User: The target is ADP-ribose pyrophosphatase from Streptococcus.

Target sequence: MIFHNGAVCVLAVTDEQKLILVKQYRKAIEAVSYEIPAGKLEVGENTDPVAAALRELEEETAYTGKLELLYDFYSAIGFCNEKLKLYRASDLTKVENPRPQDEDETLEVLEVSLEEAKELIQSGHICDAKTIMAVQYWELQKK

Starting nanobody, numbered sequentially rather than by an antibody scheme: QVQLVESGGGLVQPGRSLRLSCAASGYITTPKRMAWYRQAPGKQRELVASIRRRGRANYADSVKGRFTISRDNGKNTVYLQMNSLKPEDTAVYYCNVDDDDYWGQGTQVTVSS

The predicted pose of the binder on its target:
């Protein structure tokens, strides 16, 4: 029995230079965290993690795009074997008429500029490693 | 604060059905993933089923075709319809939100003649 199948996450930047984040309550810190779209790989999804990442991006944000693997890394190697695959999305488009959603779902997705993302890191709203890594990668690409 | 309250367990004969529910209160956002796990005495907790915000479900092979997971996002509640119950389904069932390491008391399901 496998305790952890790993996870996928997506750095998605729109043509308007906005990073796509989702709000997620995290019991471990008892707070809402602003994070790049991410999801646990379910049993059997390890064979096609790109497809899983696209599904996660679409389900969480209504965007789709082309994915390129940036990093494949352990999130907490000292005591957990969880691996994350961080993808970069390009050619982002919004899926027309996604599954029905209520008004609260639109409040759970943010699109922020690089400067706004950096402010969110300083304020602690972005406080997780994969998201900080994604913001830093994005900033380096703009150099 | 957040709270997970499982209910709907009981003692039933093989072949019967039960419906579990779990209310997740105190969450500010709609959970991305809700799930049912179970733990039999002396065994590790195992995933039974999971469901994403928009309804995509995944099932352990041992329950596929017999169990159905569903959720009500307006109530932050997840359900497990368990049909054709077998003695090997006997366990404490726990719900889980967003893969957090946080667990409620669970609800006991016992399938016995």
């Amino acid at each position: 029995m496998i305790f952890h199948n790993g996870a996928v996450c997506v750095l998605a930047v729109t043509d308007e230079q906005k990073l796509i984040l989702v709000k997620q309550y995290r019991k471990a810190i008892e707070a809402v965290s602003y994070e790049i779209p991410a999801g646990k790989l379910e049993v059997g999804e390890n064979t096609d993690p790109v497809a899983a990442a696209l599904r996660e991006l679409e389900e969480e944000t209504a965007y789709t795009g082309k994915l390129e693997l940036l990093y494949d890394f352990y999130s907490a190697i000292g005591f957990c074997n969880e691996k994350l695959k961080l993808y970069r999305a390009s050619d982002l488009t919004k899926v027309e008429n996604p599954r029905p959603q209520d008004e609260d779902e639109t409040l759970e997705v943010l699109e922020v500029s690089l400067e706004e993302a950096k402010e969110l890191i300083q304020s602690g709203h972005i406080c997780d490693a994969k998201t900080i890594m994604a913001v830093q990668y994005w900033e380096l690409q703009k150099k | 604060q957040v709270q997970l309250v499982e209910s709907g367990g009981g003692l039933v004969q093989p072949g019967r059905s039960l419906r579990l529910s779990c209310a997740a209160s105190g969450y500010i956002t709609t959970p991305k993933r809700m799930a049912w796990y179970r733990q039999a005495p002396g065994k590790q907790r195992e995933l039974v089923a999971s469901i994403r915000r928009r309804g995509r479900a995944n099932y352990a092979d041992s329950v596929k075709g017999r169990f159905t997971i569903s959720r009500d996002n307006g109530k932050n509640t997840v359900y497990l319809q368990m049909n054709s119950l077998k003695p090997e389904d006997t366990a404490v069932y726990y719900c889980n939100v967003d893969d957090d390491d946080y667990w409620g008391q669970g609800t006991q399901v016992t399938v016995s003649s």

Reply: Every structure and binding effect discussed here is a computed prediction, not a measurement.

User: Assume the binder's Thr30 to Ile and Arg52 to His are introduced. Is binding predicted to drop?

Reply: No, it's predicted to stay about level, so the starting design remains the current lead. In CDR1, Ile30 rests against target Glu105, replacing a backbone hydrogen bond to Glu108. In CDR2, Arg52 forms salt bridges with target Glu42 and Glu56, whereas His52 hydrogen-bonds to Glu56 and Glu59, which may compensate.

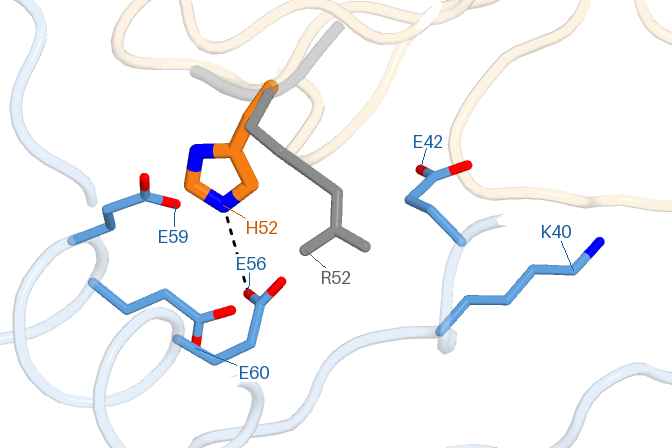
Arg52 to His near target Glu42, Glu56 and Glu59, with the old side chain gray, the new one orange and target residues blue. Dashes in these pictures mark polar contacts in a single prediction; only those that persist from model to model count as bonds in the text.

User: Tell me whether Thr29 to Asn with Arg54 to Lys affects binding.

Reply: Not appreciably in the predictions, so neither swap is kept. Asn29 still touches target Glu108 but loses threonine's contact with Lys23 and its hydrogen bond to the Tyr25 backbone. Lys54 trades arginine's hydrogen bonds with target Glu59, Arg99 and Gln101 for a salt bridge to Asp102.

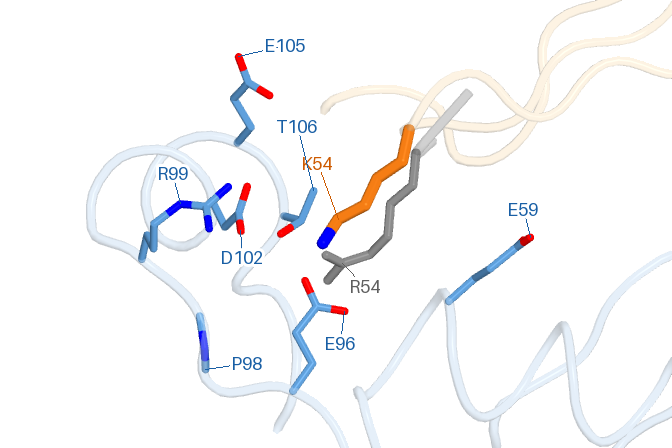
Arg54 to Lys near target Glu59, Arg99 and Asp102.

User: What does Ser50 to His do to affinity?

Reply: It leaves predicted affinity about the same and isn't adopted. This CDR2 serine hydrogen-bonds to target Glu42, while histidine just leans against it. Binder Arg33 loses its salt bridge to Glu42, but Arg52 gains bridges to target Glu59 and Glu60, perhaps evening things out.

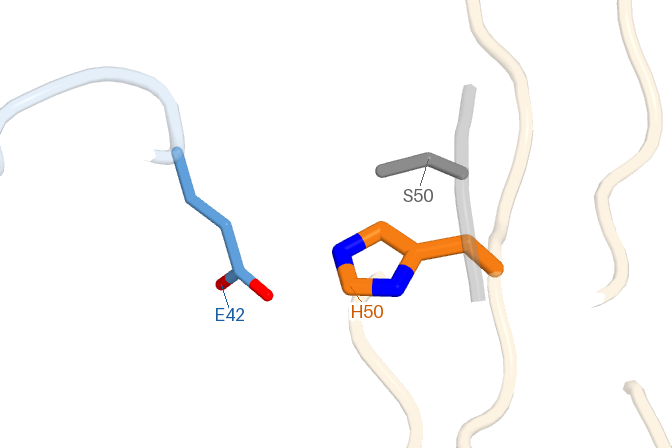
Ser50 to His beside target Glu42.

User: What's your verdict on Tyr27 to Leu with Arg33 to Asn: help, hindrance or neither?

Reply: A predicted hindrance, so the current lead stands. These CDR1 swaps remove an aromatic ring lying against target Tyr25 and a salt bridge to Glu42. The variant can't be placed reliably on the target, so its new contacts are unknown, and either swap could be responsible.

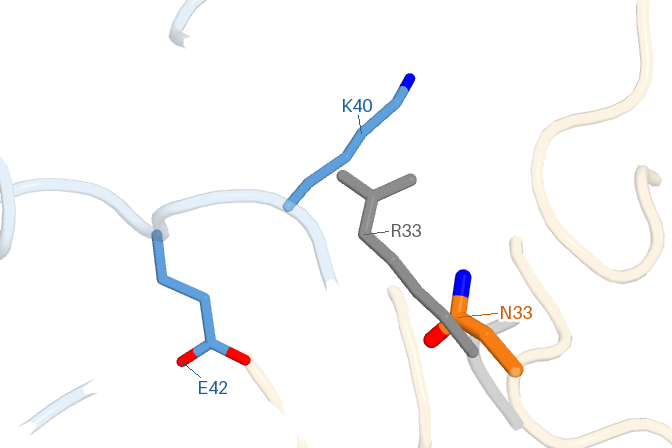
Arg33 to Asn near target Lys40 and Glu42.

User: Describe the change in predicted affinity from Arg52 to Asn with Arg54 to Gly.

Reply: Predicted affinity falls, and the pair is dropped. No dependable bound arrangement emerges. Arg52's salt bridges to target Glu42 and Glu56 are forfeited, along with Arg54's side-chain hydrogen bonds. Removing this much positive charge beside an acidic surface plausibly hurts, though glycine could also loosen the loop.

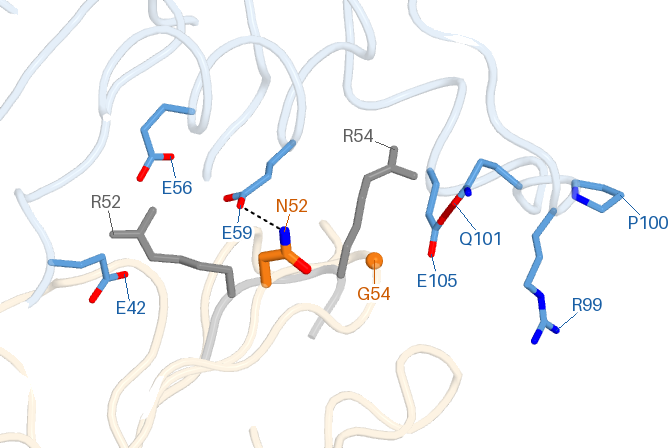
Arg52 to Asn and Arg54 to Gly near target Glu42, Glu56, Glu59 and Arg99.

User: Is the variant with Arg33 to Glu and Asp100 to Glu a gain or a loss?

Reply: A predicted gain, and it becomes the current lead. In CDR3, Asp100 only touches target Lys27; the longer glutamate also hydrogen-bonds to that residue's backbone and reaches Arg26. Glu33 removes a positive charge near target Lys40, but replaces a salt bridge to Glu42 with a like-charge approach. Binder Arg52 also picks up target Glu59 and Glu60. Neither swap can be credited alone.

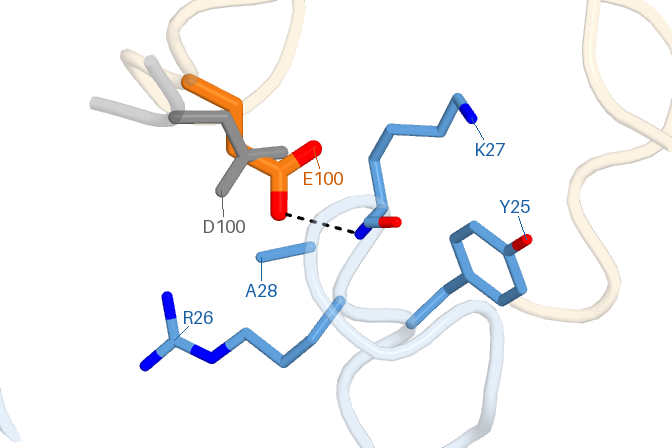
Asp100 to Glu beside target Arg26 and Lys27.

User: Assume Arg56 to Ser is introduced into that design. Is binding predicted to drop?

Reply: Yes, it's predicted to drop sharply, so Arg56 stays. This CDR2 arginine forms salt bridges with target Glu42 and Glu59, despite lying against the positive Arg55. The serine variant has no trustworthy placement, probably because a short, neutral side chain can't link those acids.

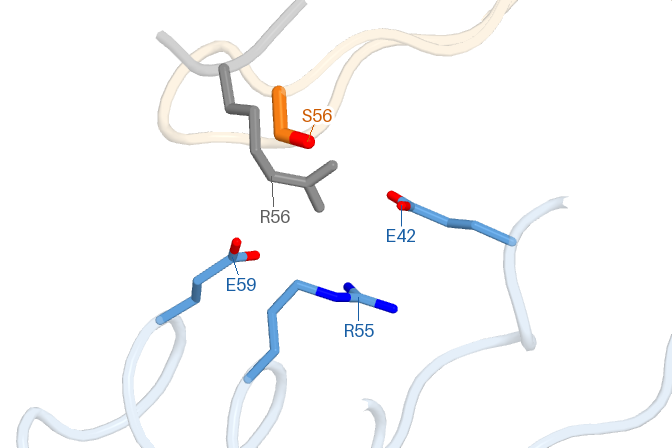
Arg56 to Ser near target Glu42, Arg55 and Glu59.

User: Tell me whether Arg54 to Val affects binding.

Reply: It seems to: predicted binding improves, making this the current lead. Arg54 has a salt bridge to target Glu105 and hydrogen bonds with Glu59 and Arg99, while valine simply nestles against Glu59. The contacts don't explain the gain, though a compact, branched side chain may steady CDR2.

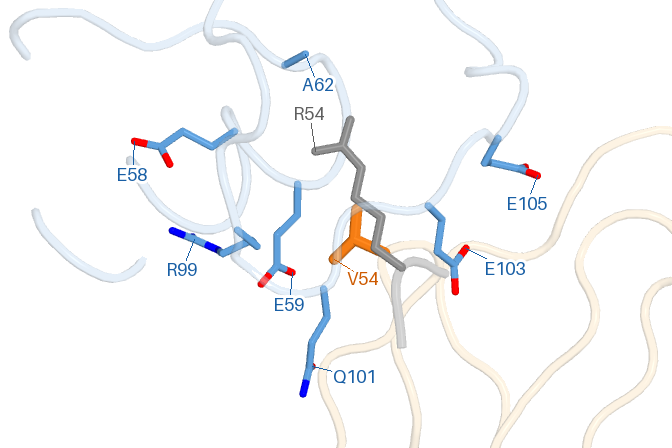
Arg54 to Val near target Glu59, Arg99 and Glu105.

User: What do Thr29 to Met and Lys32 to Phe together do to affinity?

Reply: They greatly reduce predicted affinity and are discarded. Thr29 fits against target Lys23, Val32 and Glu108 and hydrogen-bonds to the Tyr25 backbone. Lys32 pairs with target Glu60 and hydrogen-bonds to the Ala38 backbone. The variant's position is too uncertain to read contacts from, but bulky, nonpolar side chains seem ill-suited to replacing those polar links.

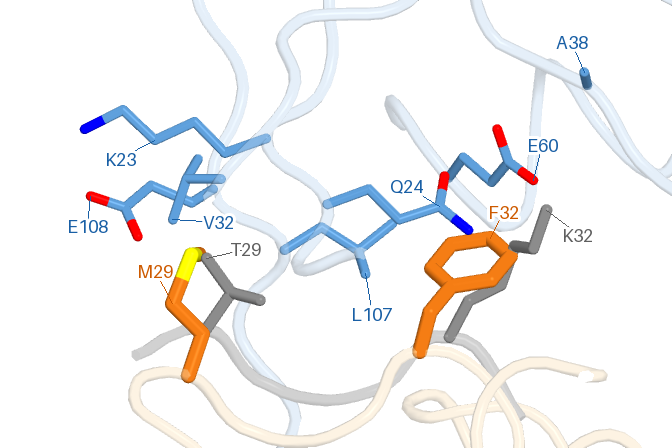
Thr29 to Met and Lys32 to Phe near target Lys23, Val32, Ala38, Glu60 and Glu108.

User: And your verdict on Ile28 to Ala with Thr30 to Arg?

Reply: A predicted help, and both join the current lead. Thr30 only grazes target Glu108, whereas Arg30 forms a salt bridge and a backbone hydrogen bond with it, lies along Leu107 and hydrogen-bonds to the Asp104 backbone. Binder Arg53 also regains a bridge to Glu108. Ala28 gives up most of isoleucine's contact with target Val32. A long, positive side chain suits this acidic stretch, although the swaps aren't assessed separately.

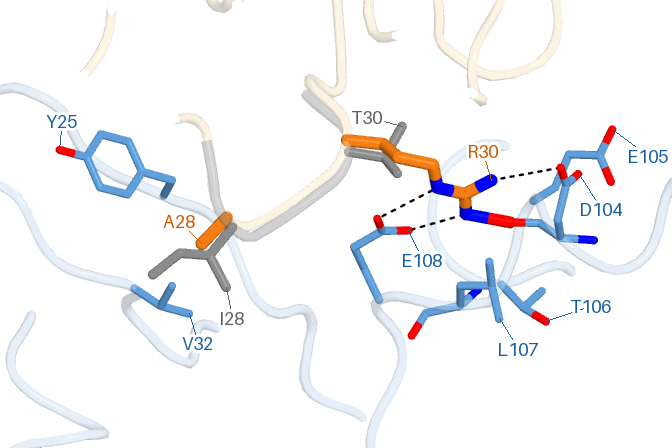
Ile28 to Ala and Thr30 to Arg near target Val32, Asp104, Leu107 and Glu108.

User: Describe the predicted effect of Tyr102 to Arg.

Reply: Predicted affinity falls steeply, so the tyrosine stays. This CDR3 residue rests against Lys27 in a target loop. Arginine keeps the contact but puts one positive charge beside another, so repulsion and the loss of the ring may both contribute.

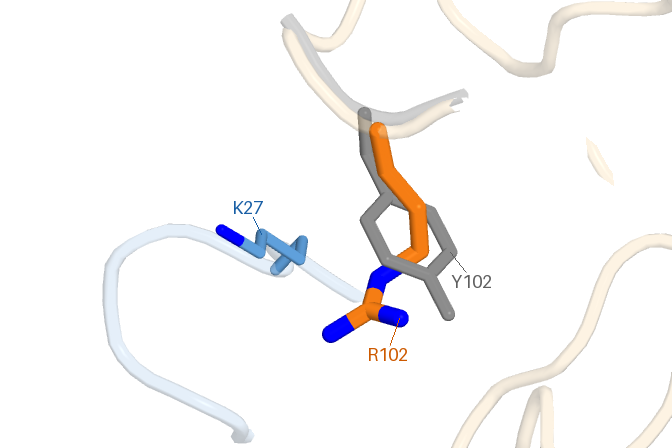
Tyr102 to Arg beside target Lys27.

User: Is Arg30 to Tyr with Tyr102 to Glu a gain or a loss?

Reply: A large predicted loss, leaving the current lead unchanged. Tyr30 still hydrogen-bonds with target Asp104 and Glu108, but the salt bridges from binder positions 30 and 53 to Glu108 disappear. Glu102 gains a salt bridge to target Lys27, which fails to rescue the variant. The ring at 102 may matter more than charge, though the swap at 30 clouds that inference.

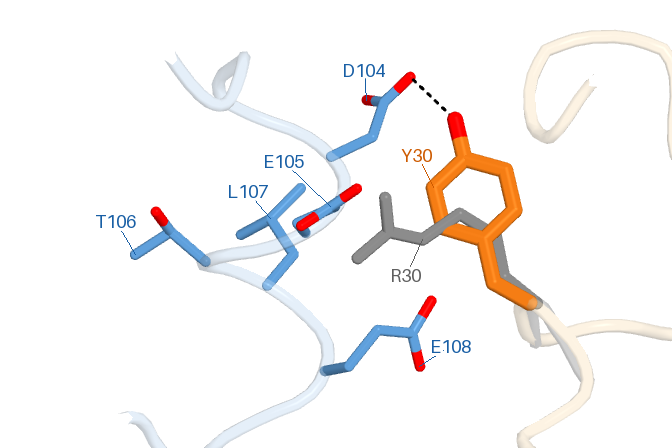
Arg30 to Tyr near target Asp104, Glu105 and Glu108.

User: Assume Arg52 to Gly is introduced. Is binding predicted to drop?

Reply: Yes, it's predicted to drop heavily, and Arg52 is retained. It forms salt bridges with Glu56, Glu59 and Glu60 on a target helix, while glycine makes no lasting contact. Since the earlier histidine variant holds level, what seems necessary is a side chain that can reach and bond to these acids.

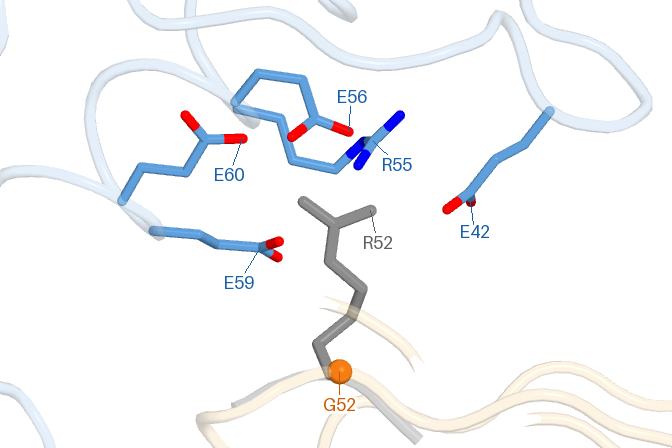
Arg52 to Gly near target Glu56, Glu59 and Glu60.

User: Tell me whether Arg56 to Ser with Asp99 to Ser affects binding.

Reply: It seems to: predicted binding weakens greatly, so neither is kept. Ser56 has no persistent hold on the target, losing the bridges to Glu42 and Glu59. In CDR3, Ser99 turns a salt bridge with target Lys40 into a hydrogen bond. Arg56 to Ser is already very costly alone, so this says little about position 99.

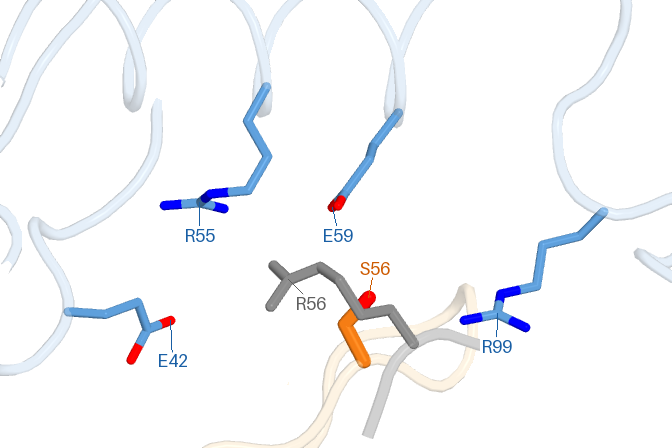
Arg56 to Ser near target Glu42, Arg55 and Glu59.

User: What does Asn58 to His do to affinity?

Reply: It leaves predicted affinity roughly unchanged, and the current lead stays. This CDR2 asparagine hydrogen-bonds to target Glu42, while histidine only brushes it, suggesting that the bond contributes little.

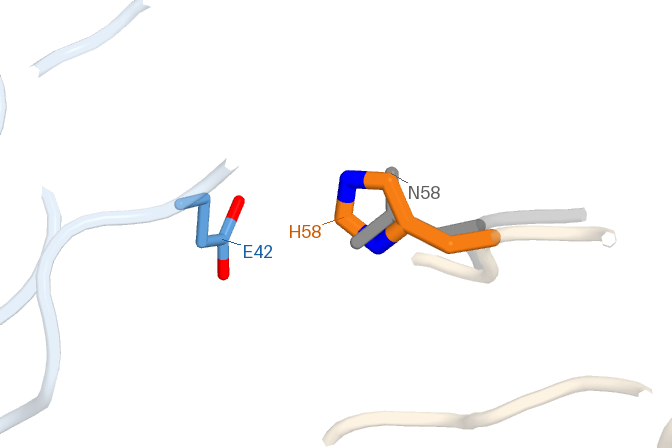
Asn58 to His beside target Glu42.

User: Which design is best overall?

Reply: The one combining Ile28 to Ala, Thr30 to Arg, Arg33 to Glu, Arg54 to Val and Asp100 to Glu. It is predicted to bind far better than the starting design, with moderate confidence in the modelled interface.

Final sequence: QVQLVESGGGLVQPGRSLRLSCAASGYATRPKEMAWYRQAPGKQRELVASIRRVGRANYADSVKGRFTISRDNGKNTVYLQMNSLKPEDTAVYYCNVDDEDYWGQGTQVTVSS

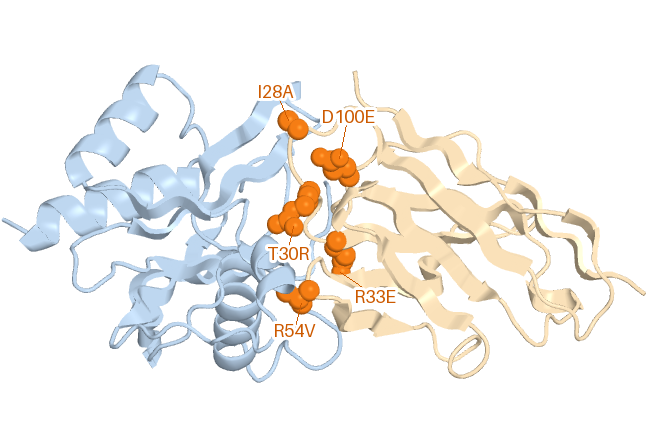
The final complex, with the target pale blue, the binder pale orange and side chains that differ from the start as orange spheres.

User: What does this target want from a binder?

Reply: The predictions favor long, positive side chains aimed at its acidic patches. The clearest cases are binder Arg52, facing target Glu56, Glu59 and Glu60, and Arg56, linking Glu42 and Glu59. Binder Arg30 and Arg53 near target Glu108, and Lys32 near Glu60, fit that pattern on less direct evidence. Positive charge isn't favored everywhere, though: valine beats arginine at binder position 54, and the best design has glutamate at 33.

Around the target's Tyr25 and Lys27, the predictions favor binder Tyr102 and are consistent with keeping Tyr27, a small polar Thr29 and a glutamate at 100 that reaches the target backbone. Binder positions 50 and 58 tolerate histidine without benefit. The predictions argue against cutting back the side chains at 52 or 56, placing a charged residue at 102, or making 29 and 32 bulky and nonpolar together.